Interviewer: A histidine in a loop marks this site, beside a helical face rich in leucine and methionine. The target is the IIA component domain of a fructose-subfamily PTS protein from Bacilli, and the binder is a 64-residue minibinder.

Target: MSVEDVLDIKQVVIDLEASSQAEVIERLANELDKKGVLSNKEAYIQSVLEREEHSTTGVGNGVAIPHGKSDTVTEAAIAFAKLNTPVEWQSLDDQPVVIVIMLAIPNSEKGETHLRLLSEIAMKLMDDEFIVALKEETDPANIIKILK

Starting binder: NKKERKLMKKIFREFIKRLVKIAKETGSKEKILMVKGYYRIVKDLFGDEIDGIDEIYEELMKEL

The predicted pose of the binder on its target:
């Protein structure tokens, strides 16, 4: 399984203009909805926002990984954004977010190979040079290659 | 299926162990905080189903 199985180039948004965490989540949920993996976009957005209320998904170094458990996710998918302007996410390291990797995870989904990809991407995100490469790249197809 | 879940639990156990190792070797508060973020995501996905990660996580958090 590769990144391309869960992340379509249409779900890579470069220079996303948004002024709040909620707006970013809504914009990426729109892309997931266009992909056809959400049976109820509004309910999905609420599940993600409710998850954020428990604790931040801003994992540090400008990266956030918003997610939510929802019966409305019919197929596992990822949406990726590079934000035009950093957005406050109450991240663990107090840095605003510029890279957002949104996870759509079905409640009954057993697509564990999709979760393996998350672990592989997360390991790469521990590398500062990898994050710099993502921050500097402007071509959606190259973003997918870098995340591979 | 049970086979795939068992495999994913093993993968995410090794994932957390590797992240903790990286953070310890780097000695960086920033890396320790990233491990905290990913540990929370793993708990969202698996609850308490993964053996052996809570202890190494809690030991790492003492370094903050």
């Amino acid at each position: 399984m590769s990144v391309e199985d869960v992340l379509d180039i249409k779900q890579v948004v470069i220079d996303l203009e948004a002024s709040s965490q909620a707006e970013v989540i809504e914009r990426l949920a729109n892309e997931l909805d266009k992909k056809g993996v959400l049976s109820n976009k509004e309910a999905y957005i609420q599940s993600v926002l409710e998850r954020e209320e428990h604790s931040t998904t801003g994992v540090g170094n400008g990266v956030a990984i918003p997610h939510g458990k929802s019966d409305t996710v019919t197929e596992a998918a990822i949406a990726f954004a590079k934000l035009n302007t950093p957005v406050e996410w109450q991240s663990l390291d107090d840095q605003p977010v510029v890279i957002v990797i949104m996870l759509a995870i079905p409640n009954s989904e057993k697509g564990e190979t999709h979760l393996r990809l998350l672990s592989e991407i997360a390991m790469k995100l521990m590398d500062d040079e990898f994050i710099v490469a993502l921050k500097e790249e402007t071509d959606p197809a190259n973003i997918i290659k870098i995340l591979k | 299926n049970k086979k795939e879940r068992k495999l994913m639990k093993k993968i995410f156990r090794e994932f957390i162990k590797r992240l903790v190792k990286i953070a310890k070797e780097t000695g960086s508060k920033e890396k320790i905080l990233m491990v905290k973020g990913y540990y929370r995501i793993v708990k969202d996905l698996f609850g308490d189903e993964i053996d052996g990660i809570d202890e190494i996580y809690e030991e790492l958090m003492k370094e903050l």

Designer: The structures and binding outcomes are all computer predictions, not measurements. Each mutant is compared with the baseline, the best design so far. Every change is in the binder, and residues we number from 51 upward are the target's.

Interviewer: Does K31E improve binding, or is it a liability?

Designer: It's a severe predicted liability. K31, on binder helix 2, packs against target M126, hydrogen-bonds to its backbone and forms a salt bridge with D128. Glutamate would probably repel D128, and no reliable binding pose emerges.

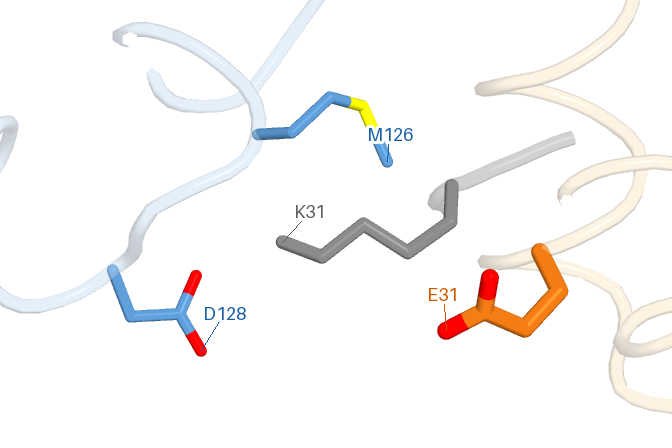
K31E near target M126 and D128, with the old side chain gray, the new one orange and target residues blue. In every panel, a dashed line is a polar contact in that particular model; only those that persist from model to model count as bonds in the text.

Interviewer: Explain what R40Q does to binding.

Designer: It leaves predicted binding about the same. R40, on helix 2, rests against target S55, while glutamine only grazes R51, S55 and T56. That packing seems to contribute little.

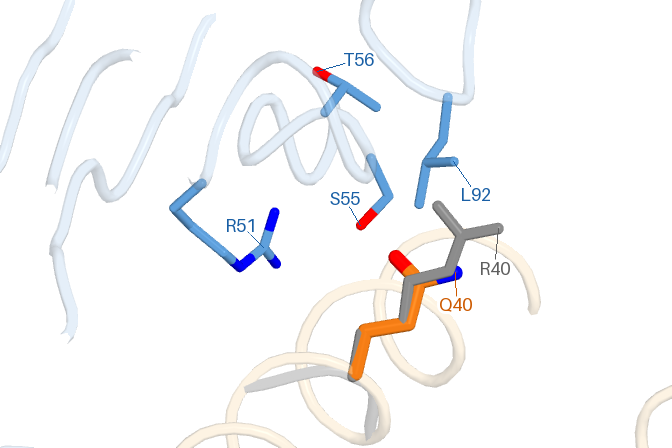
R40Q near target R51, S55, T56 and L92.

Interviewer: Does E4Q/K31F/K36H leave binding intact?

Designer: No, predicted binding falls sharply, with no trustworthy pose. In the baseline, E4 on helix 1 brushes target E112, and K36 on helix 2 lies against L92. I suspect the loss of K31's salt bridge and hydrogen bond, but three changes come together.

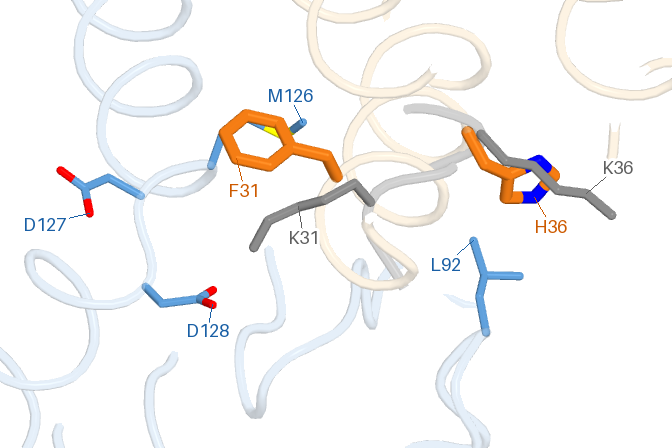
K31F/K36H, laid onto the baseline pose, near target L92, M126 and D128.

Interviewer: After R40W, does the binder hold on more or less tightly?

Designer: Apparently neither, in the model. Tryptophan keeps the S55 contact and reaches target L92, but the added packing brings no clear benefit.

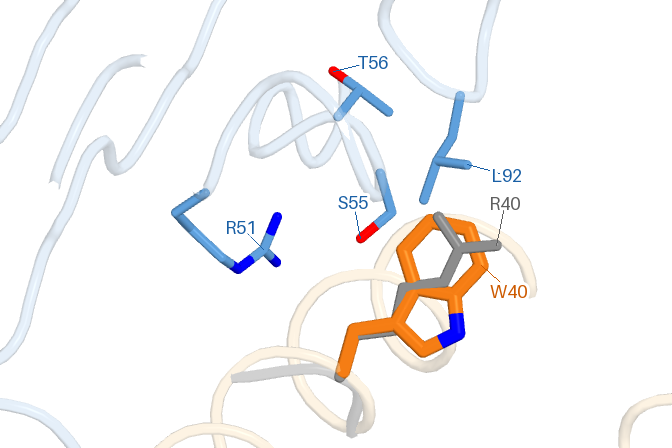
R40W near target R51, S55, T56 and L92.

Interviewer: Is K31A a help or a liability?

Designer: A major liability, as predicted, again without a dependable pose. Alanine brings no negative charge, so repulsion can't be the whole story here. The lysine's own contacts with M126 and D128 appear to matter.

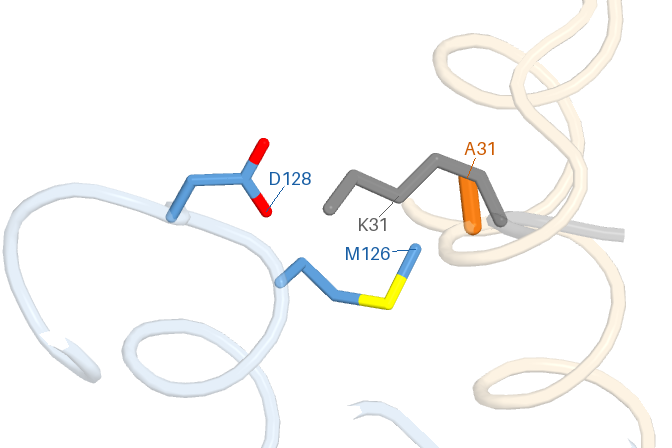
K31A, laid onto the baseline pose, near target M126 and D128.

Interviewer: Explain the effect of I11Q/R18M/K31Y.

Designer: It greatly impairs computed binding, and the pose becomes uncertain. It replaces I11 against target R116 and R18 against M123, both on helix 1. Removing K31 could be enough to explain this, though the others may contribute.

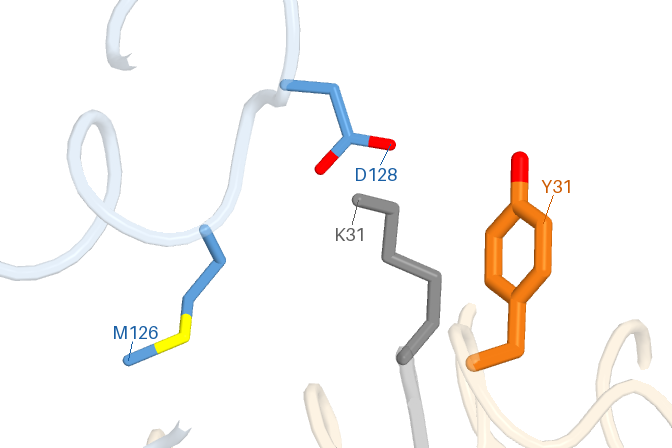
K31Y near target M126 and D128.

Interviewer: Does binding survive L33N?

Designer: Yes, and the prediction improves greatly. On helix 2, L33 contacts target L92 and D93, whereas asparagine keeps only L92. On helix 1, L7 and I11 gain E112, M8 trades R116 for G111, and F12 loses L115 and S119. A polar residue may suit this loop edge and let the binder reseat, though the contacts don't explain so large a gain. L33N enters the baseline.

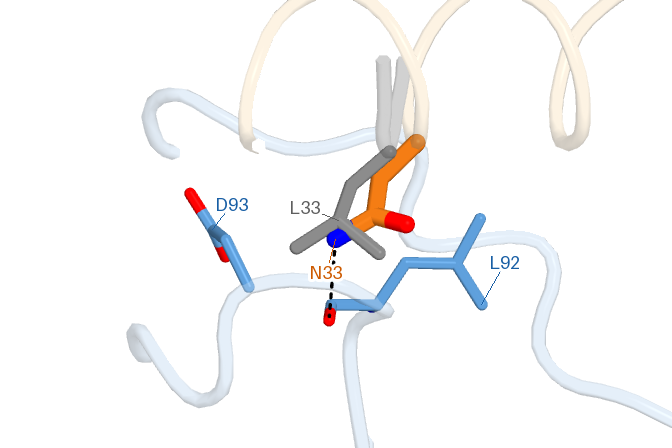
L33N near target L92 and D93.

Interviewer: With R40L/D44G/L45A, is binding tighter or weaker?

Designer: It looks unchanged in the model. Glycine gives up D44's salt bridge to target R51 and hydrogen bond to H67, and alanine loses L45's packing on H67. New backbone hydrogen bonds, from L40 to R51 and A45 to K110, may compensate, as may binder I41 reaching T57 and V59.

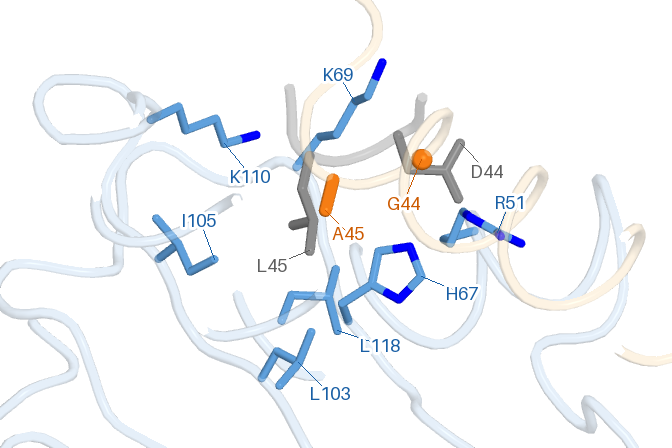
D44G/L45A near target R51, H67, K69 and K110.

Interviewer: Does V35M help or hurt?

Designer: Neither; it's predicted to be neutral. V35, on helix 2, only skims target M126, and methionine finds no lasting partner, so the extra length seems unused.

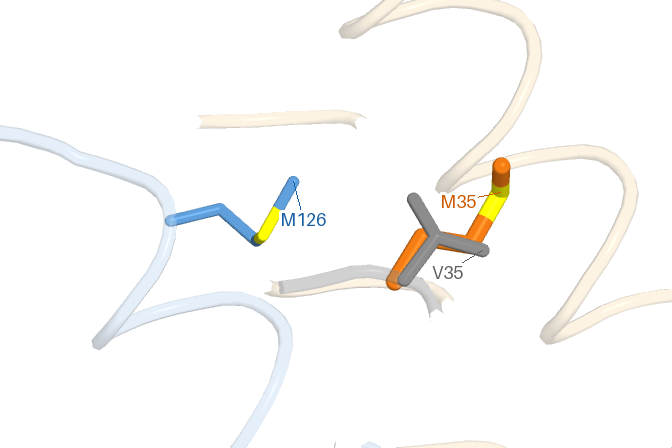
V35M near target M126.

Interviewer: What does K31F do on its own?

Designer: It badly impairs predicted binding, leaving no credible pose even with N33 present. A ring could in principle pack against M126, but it offers neither a charge for D128 nor a hydrogen bond.

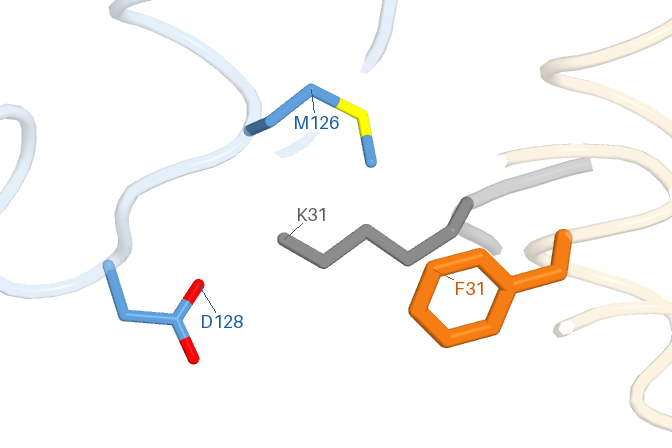
K31F near target M126 and D128.

Interviewer: Does D44N/F46I/E49K leave binding intact?

Designer: Yes, essentially untouched in the prediction. N44 loses the salt bridge but hydrogen-bonds to target R51 and H67. I46 keeps H114 and L115, exchanging I105 and K110 for L118. K49 leaves K110 and hydrogen-bonds to N107 and the S108 backbone. This end of helix 2 seems to accept several arrangements.

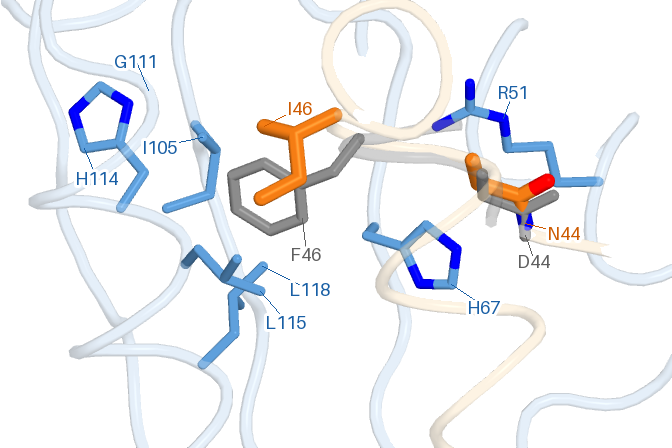
D44N/F46I near target R51, H67, H114, L115 and L118.

Interviewer: After I11R/Y38F/R40S, is the grip stronger or weaker?

Designer: About equal, by the prediction. R11 keeps isoleucine's contacts and adds a salt bridge to target E112, perhaps offset by nearby positive R116. F38, on helix 2, retains tyrosine's packing on V59, I65, A122, L125 and M126. S40 hydrogen-bonds to R51.

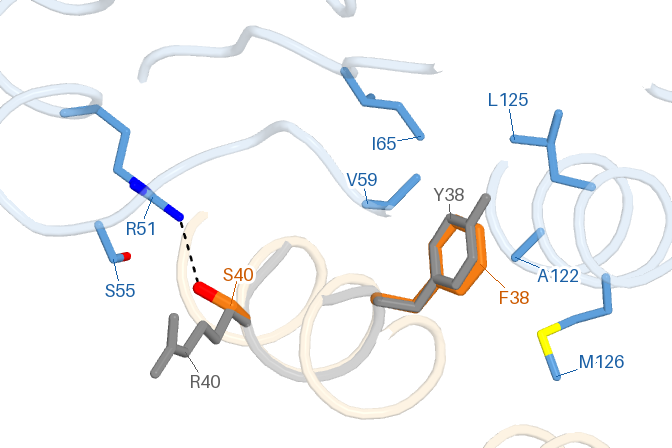
Y38F/R40S near target R51, V59, I65, A122 and M126.

Interviewer: Is E4H an asset or a liability?

Designer: Neither, as modelled. E4 has no stable contact in this baseline, while histidine hydrogen-bonds to target E112. A bond near the binder's tip may be too exposed to count for much.

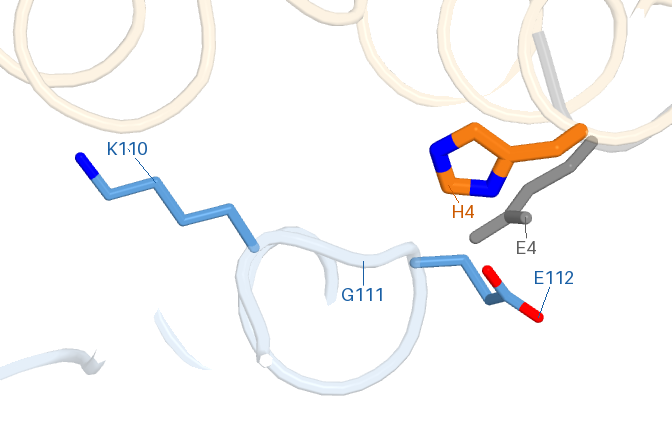
E4H near target K110, G111 and E112.

Interviewer: Explain what F15Y/M34V/I41A does.

Designer: It enhances predicted binding. On helix 1, Y15 keeps target S119 and M123, leaves A122 and hydrogen-bonds to E120, which loses its salt bridge with binder R18. On helix 2, V34 adds L125 to its M126 contact, and A41 exchanges I65 and H67 for L118. Binder Y38 leaves V59 and I65, packs on L118 and hydrogen-bonds to S119.

The smaller side chains may let helix 2 settle against the target's helix, but no single change can take the credit. All three join the baseline.

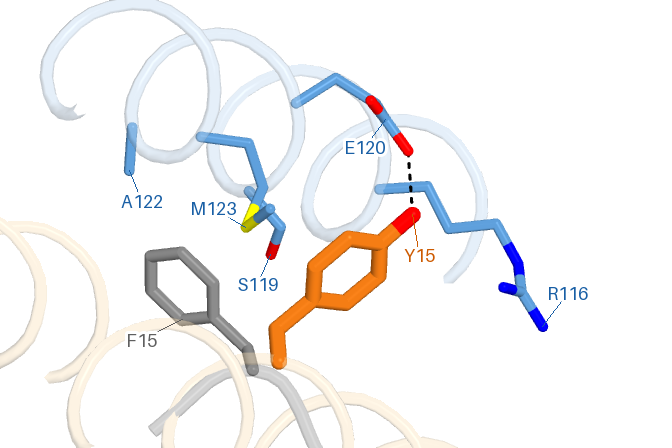
F15Y near target S119, E120, A122 and M123.

Interviewer: Does Y15R/A23I/K36T preserve binding?

Designer: No, it's predicted to weaken it. R15 forms a salt bridge with target E120 and hydrogen-bonds to the S119 backbone, while I23 and T36 turn glancing contacts into packing on M126 and L92. These apparent gains don't explain the decline. Losing the aromatic ring is one possibility.

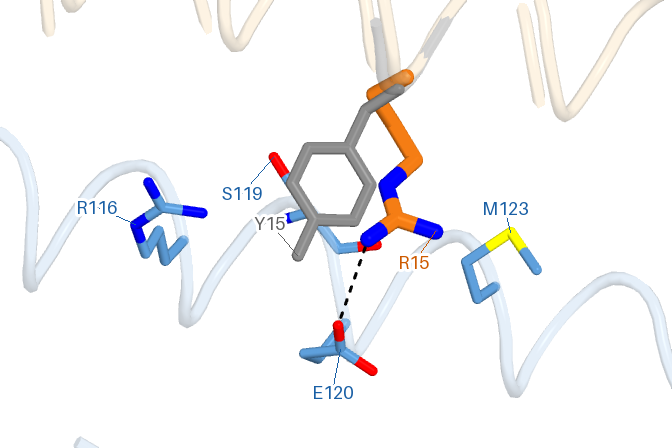
Y15R near target S119, E120 and M123.

Interviewer: With Y38F alone, does binding tighten or loosen?

Designer: Neither, the model suggests. The hydrogen bond to target S119 disappears, but the ring still covers L118, S119 and A122. The hydroxyl looks dispensable.

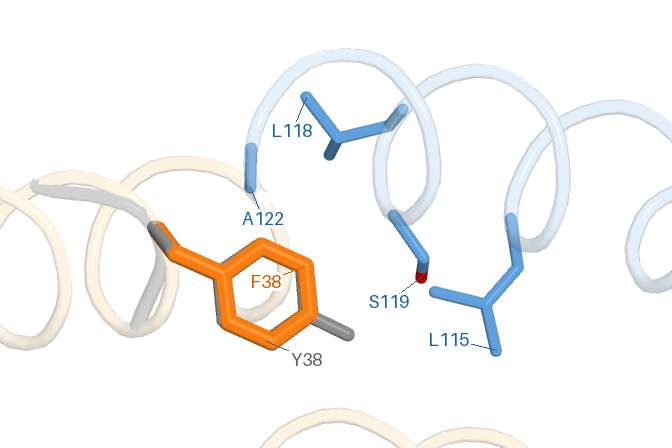
Y38F near target L118, S119 and A122.

Interviewer: Does I11V/V42A/L45F improve things or cost something?

Designer: It's neutral in the prediction. V11 loses target E112 but keeps L115 and R116, and A42 loosens valine's contact with L115 and L118. F45 adds L103 to H67 and I105, possibly balancing those losses.

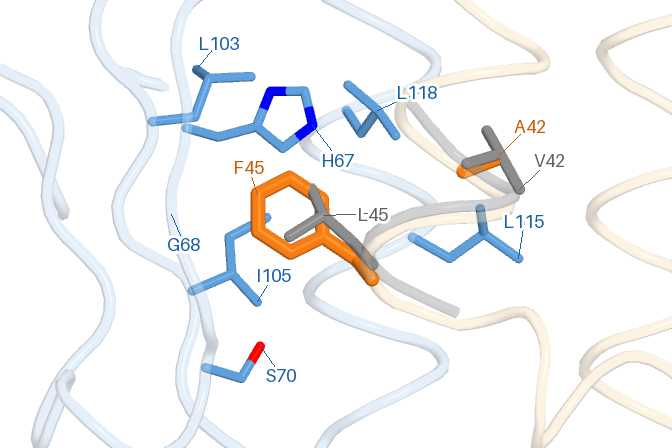
V42A/L45F near target H67, L103, I105, L115 and L118.

Interviewer: Explain how R40I affects binding.

Designer: Computed binding hardly moves. Like arginine in this baseline, isoleucine only brushes target R51, S55 and T56, which fits a peripheral position.

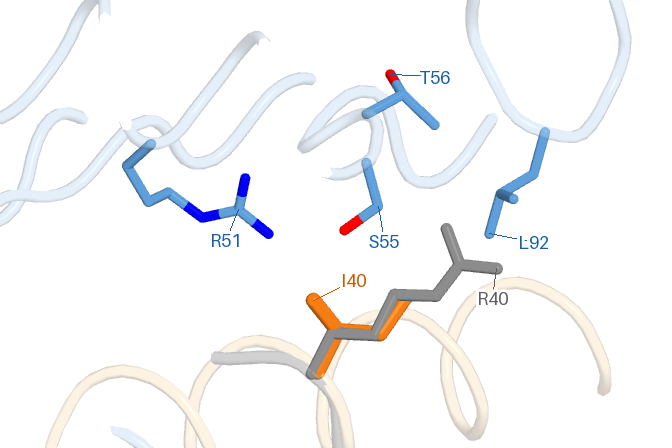
R40I near target R51, S55 and T56.

Interviewer: Does L19I leave binding intact?

Designer: Yes, it's predicted to stay much the same. Both side chains reach from helix 1 to target A122, M123 and M126, a hydrophobic patch that seems to accept either shape.

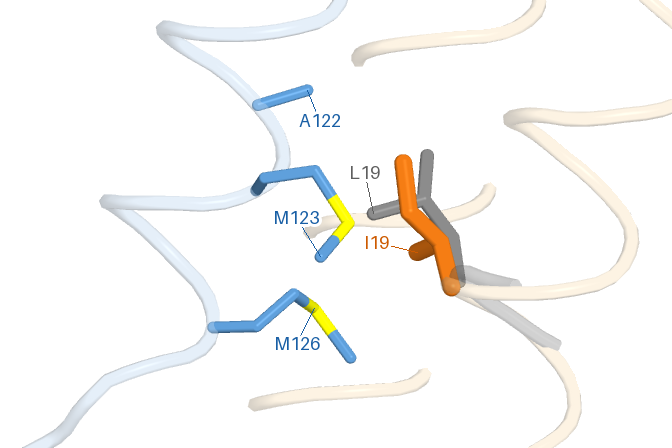
L19I near target A122, M123 and M126.

Interviewer: Which design comes out best overall?

Designer: The one carrying F15Y/L33N/M34V/I41A. Its predicted binding is far better than the start's, with a confidently modelled interface.

Final binder: NKKERKLMKKIFREYIKRLVKIAKETGSKEKINVVKGYYRAVKDLFGDEIDGIDEIYEELMKEL

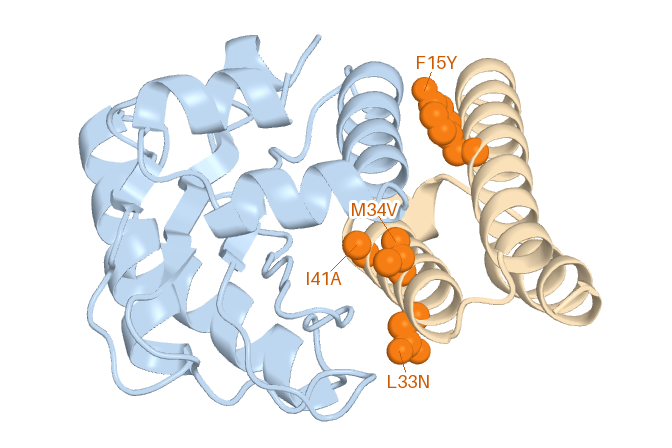
The final complex, with the target pale blue, the binder pale orange and side chains that differ from the start as orange spheres.

Interviewer: So what does this target want from a binder?

Designer: The predictions favor lysine at binder position 31, packed on target M126 and paired with D128. Avoid acidic, small or aromatic replacements there. They also strongly favor asparagine over leucine at 33, beside L92.

Across the target's helical face, from L115 to M126, they favor hydrophobic cover: leucine or isoleucine at binder position 19, an aromatic ring at 38, and the combination of Y15, V34 and A41. Be wary of Y15R/A23I/K36T as a set. Binder M8, I11, V42, L45 and F46 extend the packing around target L115 and I105, and D44 meets R51 and H67, though this region tolerates several combined changes. Position 40 accepts varied side chains, and extra contacts there or at position 4 bring no clear predicted gain.